Nanobody swaps against a DUF4336 domain-containing protein

A tryptophan, with a second one two places along the same strand, marked the site examined on a DUF4336 domain-containing protein from Pseudomonadota. The binder was a nanobody (VHH). All structures and binding effects described here were computed, and none was measured.

Target sequence, possibly one domain of the protein: MSLHAVANDLWLVEGPLVDFHGFPYPTRSVIVRLPGGALWIWSPVHLTEGLRREVEALGTIAHLVSPNKLHHLSLSDWHAAYPDAKLWGLPSTLARRRDLAFAGVLGGTPRKTGPG

Starting nanobody: QVQLQESGGGLVQAGGSLTLSCAVSGLTFGILFVGWFRQAPGKEREFVAAIIAGIGKTYYTDSVKGRFTISRDNAKNTVFLQMNSLKPEDTAVYYCAAAIELGPSGLNDPSEWKYWGQGTQVTVSS

Computed backbone of the complex, before any changes:
Amino acid sequence: MSLHAVANDLWLVEGPLVDFHGFPYPTRSVIVRLPGGALWIWSPVHLTEGLRREVEALGTIAHLVSPNKLHHLSLSDWHAAYPDAKLWGLPSTLARRRDLAFAGVLGGTPRKTGPG
Amino acid sequence: QVQLQESGGGLVQAGGSLTLSCAVSGLTFGILFVGWFRQAPGKEREFVAAIIAGIGKTYYTDSVKGRFTISRDNAKNTVFLQMNSLKPEDTAVYYCAAAIELGPSGLNDPSEWKYWGQGTQVTVSS
């Protein structure tokens, strides 16, 4: 997998197809570099060593965002690789993944421990 | 399931200022971008500005950089477009739009944006 720049500090990564209720769905991450070099990663795809090297070359992995129900396992692998990264997700995801310490709910006001 | 409602359009003299609002409602948690497009008579919709809803990172088309500012009120699910130093060339119907993903065509392509408001007219007189 490789990063595909689409604007300043904005990249796509195409991931593998995943099975969701019997349907193959393509996976795709969006990577944003914030001022100061922190990375915000929307919908993390399967983490490979190649992808890890490319992403780490862009900046510090600070935020991992899960905006849908498809990527729970990928989220765990990313958080294990980057334990200081803050996790954000849907309310239903936070309820389902109590094994993960989420910083807050996606799209809402950040909690005290989150950036911004 | 997502609804966008623009407001704040109107008539303004060249050099003036105007603030557009976009109220975002419905199932908003999966929205990646909120942004603005505009369409002048006889022209295609063109990208103006976008903001990443969760983190506030902004993007602008070149012709509006330094004059327009997109922002978000986290408490109200409202996105604003502050338009300063308006020119007659800024006359258009302005559309609020939302995207739940980003494709390889990027931000400038209206087909990448899933939800659209009805539009609000901005007219800049000389």

Numbering is sequential along each chain, not by an antibody scheme. In the starting model, binder L32 in CDR1 lay against the tryptophans, target W40 and W42. CDR2 covered target V32 and W40, and CDR3 reached target V6, L10 and R28. Each step made swaps in the parent sequence, meaning the best binder up to that point.

Step 1 combined F29->W and Y59->Q. Binder F29 had rested on target L90, P91 and V105, and binder Y59 on target A7 and L10. Predicted binding was greatly reduced, and the variant could not be placed reliably. The larger ring may have fitted poorly, or glutamine may have covered too little nonpolar surface.

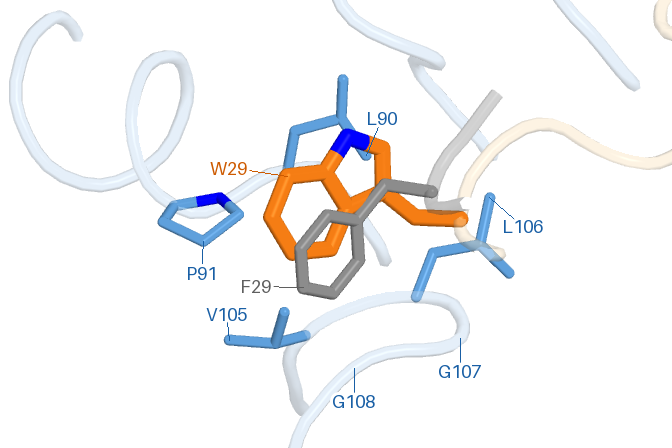
F29->W near target L90, P91 and V105, with the old side chain gray, the new one orange and target residues blue. Throughout, dashed lines are the polar contacts of just the one model drawn; the text counts only contacts that most of the models share.

Step 2 made I100->V and S105->N in CDR3. Binder I100 had only grazed target W42, and binder S105 had no lasting contact. The variant outperformed the start in silico and became the parent sequence. The valine still grazed the tryptophan and the asparagine found no steady partner, so the contacts did not explain the gain.

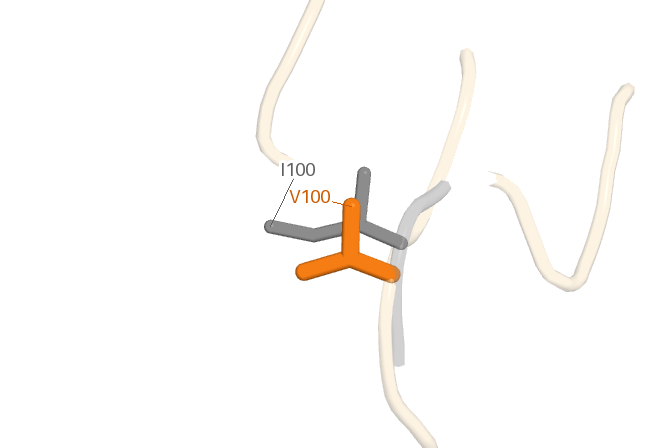
I100->V, with no target residue near enough to draw.

Step 3 paired I52->N with L102->V. Binder I52 had sat against target V32 and W40, and binder L102 against target V6, L10 and V30. The predicted effect was strongly negative. No dependable pose emerged, perhaps because one hydrophobic contact became polar while another lost reach.

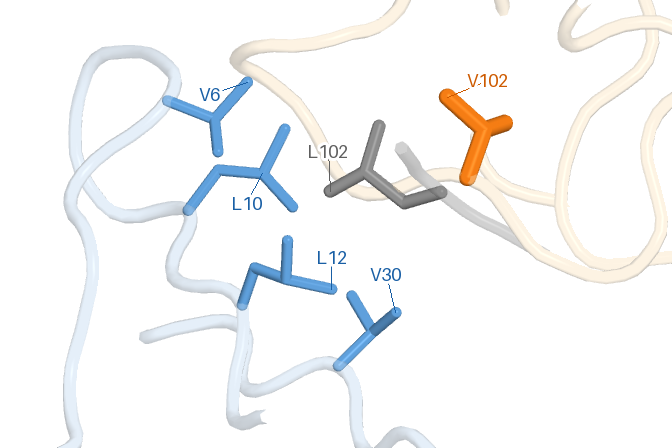
L102->V laid onto the earlier pose, beside target V6, L10, L12 and V30.

Step 4 changed CDR1 with F29->L and G30->S. The phenylalanine had touched target L90, P91 and L106, while the glycine had brushed target W42 and P67. Predicted binding fell sharply. In a shifted pose, the serine hydrogen-bonded to the backbone of target L106, but the new leucine had no steady contact and binder L32 left both tryptophans. Contacts gained elsewhere apparently did not compensate.

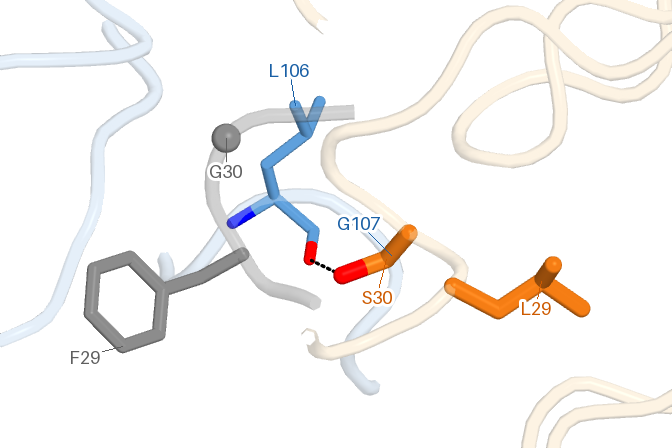
F29->L and G30->S near target L106 and G107, with the old binder laid onto the new pose.

Step 5 brought L32->A and E101->M. Binder L32 had nestled against target V30, W40 and W42, and binder E101 had formed a salt bridge with target R28. The pair was predicted to impair binding severely. The binder moved, with methionine reaching target V30 and alanine holding no steady contact. Losing the leucine's bulk, the charge pair or both probably mattered.

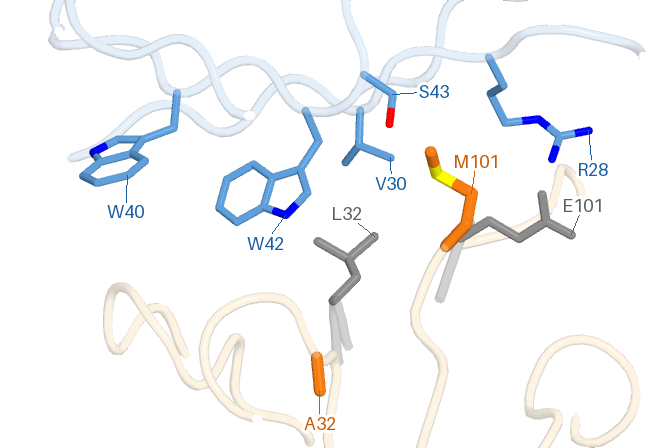
E101->M and L32->A with target R28, V30, W40 and W42.

Step 6 tried I52->T and L102->I, replacing the isoleucine on target V32 and W40 and the leucine on target V6, L10 and V30. Predicted binding was reduced. As the pose shifted, threonine only skimmed target V32, and the new isoleucine only skimmed target L12, R28 and V30. The looser fit suggested that shape mattered as well as hydrophobicity.

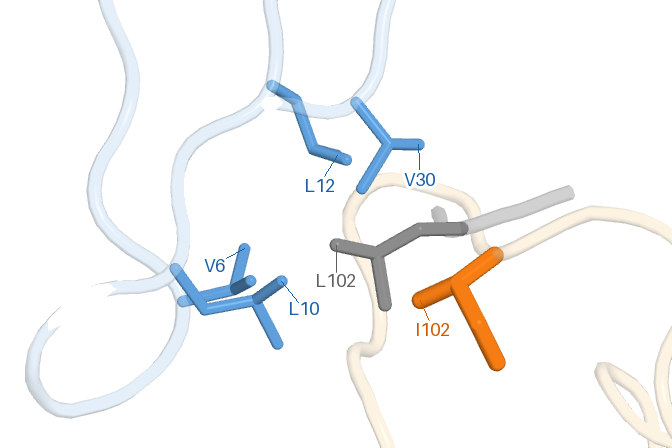
L102->I among target V6, L10, L12 and V30.

Step 7 joined F33->Y to Y59->M. Both original rings had touched target L10, and the tyrosine also target A7. The variant underperformed badly in silico and had no reliable pose. An added hydroxyl may have been hard to bury, or flexible methionine may have been a poor substitute for a flat ring.

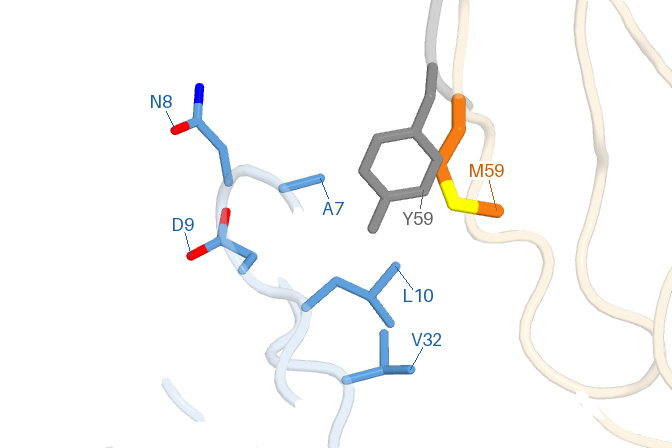
Y59->M near target A7, D9 and L10.

Step 8 introduced Y59->F and G106->S. The tyrosine had lain on target A7 and L10, and the glycine had lightly met target V6. Predicted binding was much reduced. Phenylalanine kept the tyrosine's partners and serine settled against target V6, though the pose moved. These contacts offered no clear reason for the loss.

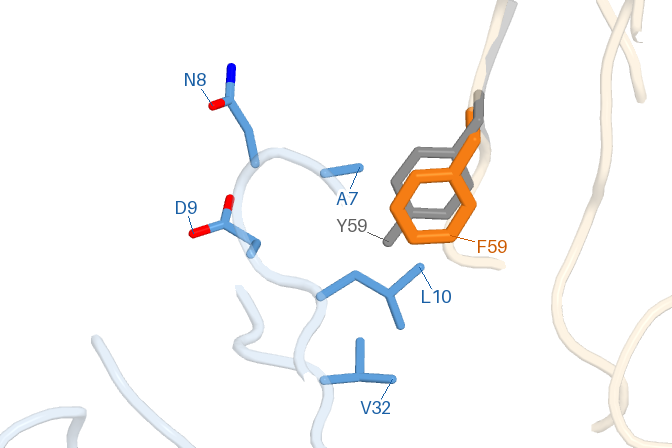
Y59->F beside target A7, N8 and L10.

Step 9 tested L32->F and Y59->H, at the leucine on target V30, W40 and W42 and the tyrosine on target A7 and L10. The predicted effect was negative and large, and the binder's placement became uncertain. Phenylalanine may have crowded the tryptophans, while histidine offered a smaller, more polar ring.

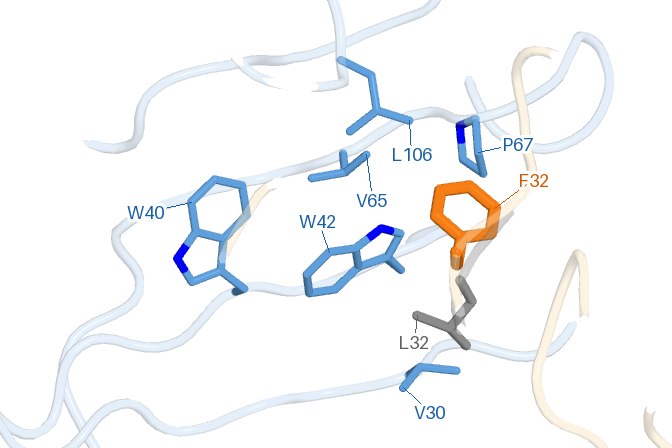
L32->F facing target V30, W40 and W42.

Step 10 made G30->D and G106->R. Binder G30 had been just in reach of target W42 and P67, and binder G106 of target V6. The swaps were predicted to impair binding greatly, and no trustworthy pose resulted. Charged side chains plausibly suited neither nonpolar neighborhood, and the loops may have needed glycine's flexibility.

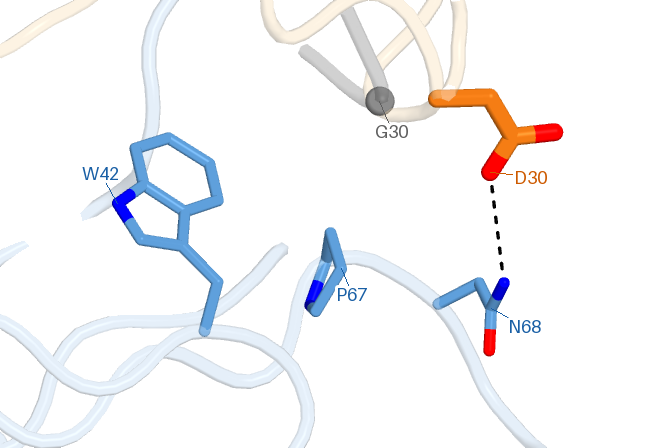
G30->D near target W42, P67 and N68.

Step 11 combined G30->T and L32->V. The glycine had bordered target W42 and P67, and the leucine had spanned target V30, W40 and W42. Predicted binding dropped steeply. Threonine grazed target P67, valine kept only target W42, and binder I52 lost target W40. Valine was probably too short to span the patch, though threonine could have contributed.

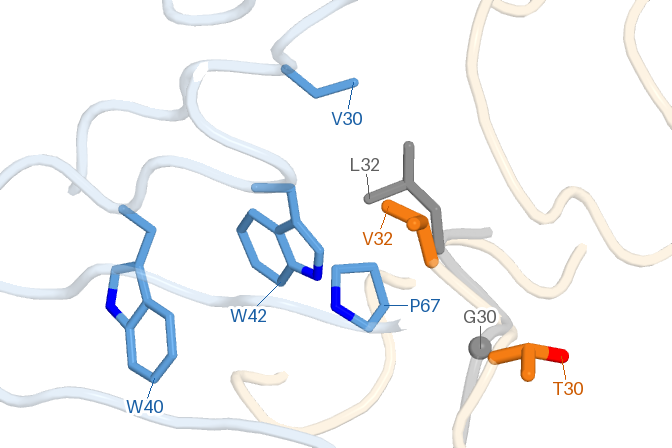
L32->V and G30->T with target V30, W40, W42 and P67.

Step 12 replaced two leucines through L32->E and L102->Y. The former had met target V30 and the tryptophans, the latter target V6, L10 and V30. The variant underperformed by a wide margin in silico. In a rearranged complex, the new glutamate had no steady partner, tyrosine lay on target H71, and the salt bridge to target R28 was gone. Charge and extra bulk seemed ill suited to the surfaces the leucines had covered.

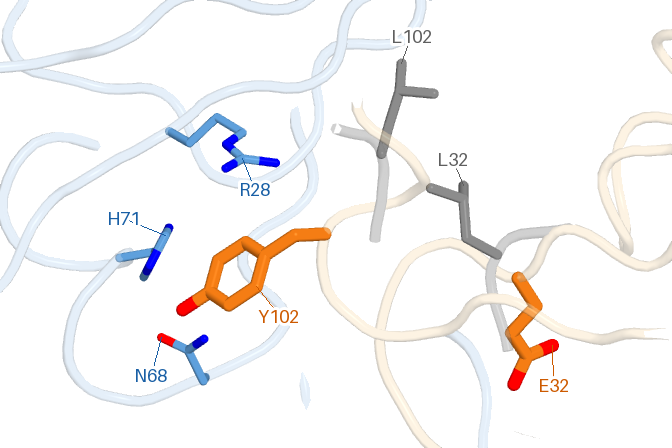
L102->Y and L32->E with target R28, N68 and H71, the old binder laid onto the new pose.

Step 13 added tyrosines through L32->Y and G103->Y. The leucine had occupied the tryptophan patch, and the glycine had faintly touched target L12 and R28. Predicted binding was heavily reduced, with no convincing pose. Either ring may have needed more room than was available.

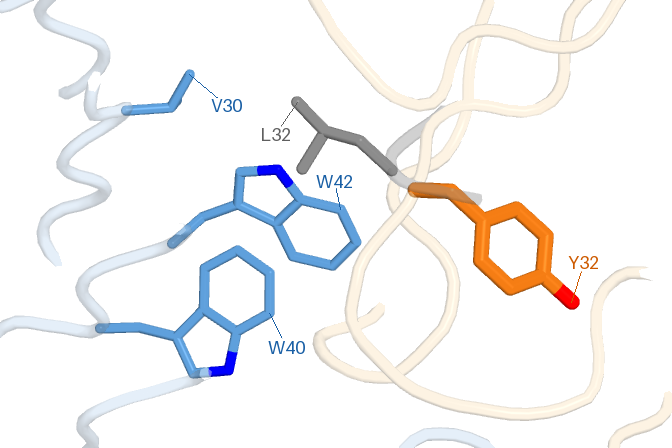
L32->Y laid onto the earlier pose, against target V30, W40 and W42.

Step 14 paired L32->G with F33->E. These neighbors had covered the tryptophan patch and target L10, respectively. The predicted effect was strongly negative, and the complex could not be modelled with confidence. Removing one side chain and charging the next likely stripped CDR1 of much of its hydrophobic face.

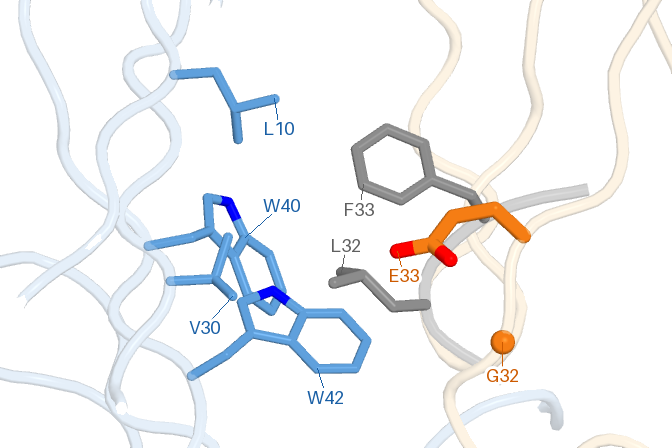
L32->G and F33->E near target L10, V30, W40 and W42.

Step 15 made F33->L and Y59->K, exchanging the rings that shared target L10, the tyrosine also reaching target A7. The variant underperformed severely in silico. Its position was unresolved, but the result fitted a preference for the original aromatic side chains there.

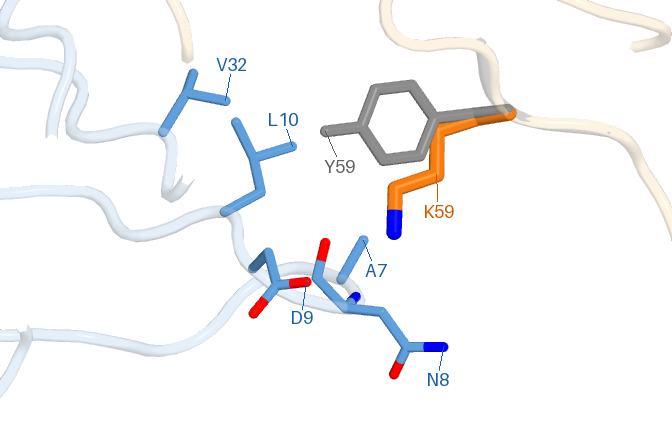
Y59->K laid onto the earlier pose, near target A7, D9 and L10.

Step 16 combined G26->Y in CDR1 with E112->N in CDR3. Neither original residue had held a steady contact with the target. Predicted binding was improved, and this variant became the parent sequence. The pose shifted, yet neither new residue engaged the target steadily. An indirect effect on the loops was possible, but the contacts left the gain unexplained.

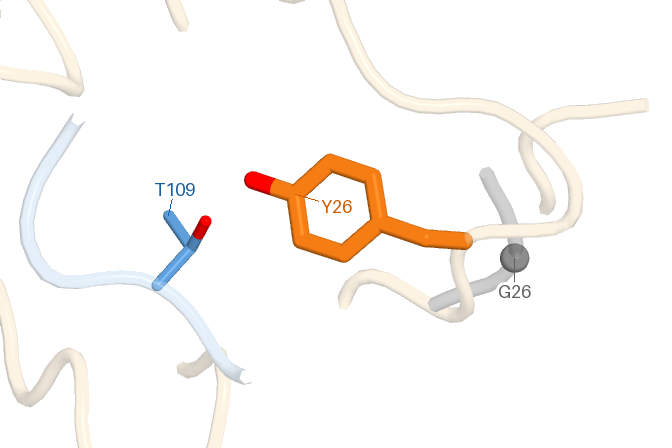
G26->Y with target T109.

Step 17 tried K57->V with the reversal V100->I. Binder K57, salt-bridged to target D9 at the start, by now rested only on target V32, while binder V100 grazed target W42. Predicted binding was essentially unchanged, and the parent sequence stayed. Both replacements kept those contacts, although binder I55 lost target V32. The lysine's charge appeared dispensable.

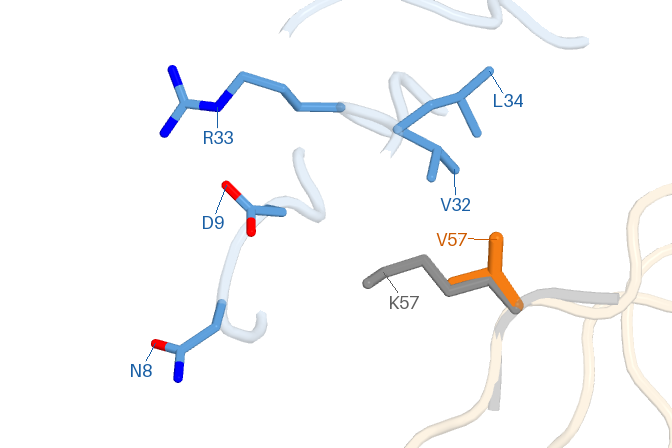
K57->V near target D9, V32 and L34.

Step 18 paired A53->P with K57->V. The alanine had no persistent contact, and the lysine lay on target V32. The predicted effect was about neutral, so neither swap was kept. Proline made no steady contact and valine again met target V32, which binder I52 lost. This too suggested that a nonpolar contact sufficed at binder position 57.

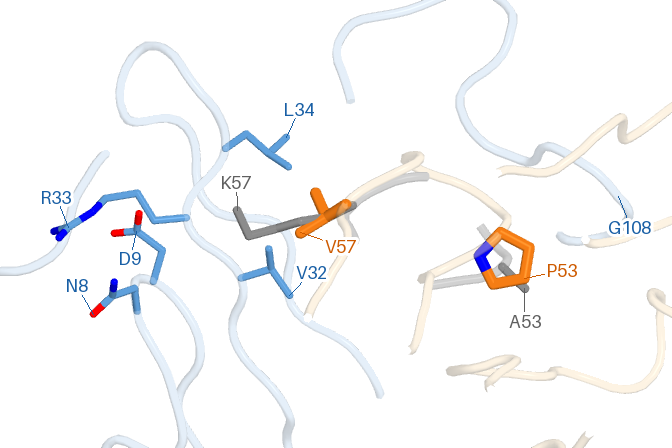
K57->V and A53->P with target D9, V32, R33 and L34.

The best design came from step 16 and carried G26->Y, I100->V, S105->N and E112->N. It far outperformed the start in silico, and its interface was modelled with moderate confidence.

Final nanobody: QVQLQESGGGLVQAGGSLTLSCAVSYLTFGILFVGWFRQAPGKEREFVAAIIAGIGKTYYTDSVKGRFTISRDNAKNTVFLQMNSLKPEDTAVYYCAAAVELGPNGLNDPSNWKYWGQGTQVTVSS

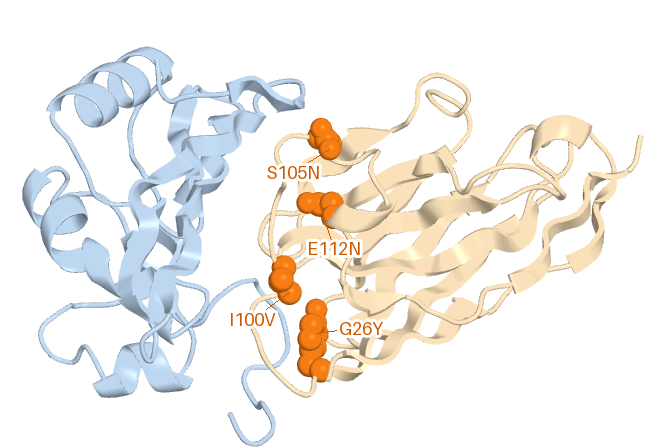
The whole final complex, with the target pale blue, the binder pale orange and side chains that differ from the start as orange spheres.

Overall, the predictions favored a closely fitted hydrophobic face over the target's strands. Binder L32 lay on target V30, W40 and W42, binder I52 and I55 on target V32 and W40, and binder L102 on target V6, L10 and V30. Around these aliphatic side chains, the rings of binder F33 and Y59 met target L10, binder F29 met target L90, and binder P104 met target L12. Neither starting salt bridge appeared in the final interface.

The predictions favored keeping leucine at binder positions 32 and 102, isoleucine at 52, the original aromatics at 29, 33 and 59, and glycine at 30, 103 and 106. They argued against shrinking, enlarging or charging this face, although swaps came in pairs, so no single residue's share was isolated, and binder I55 was never varied. Binder position 57 accepted lysine or valine, and both predicted gains came from positions with little or no direct contact with the target.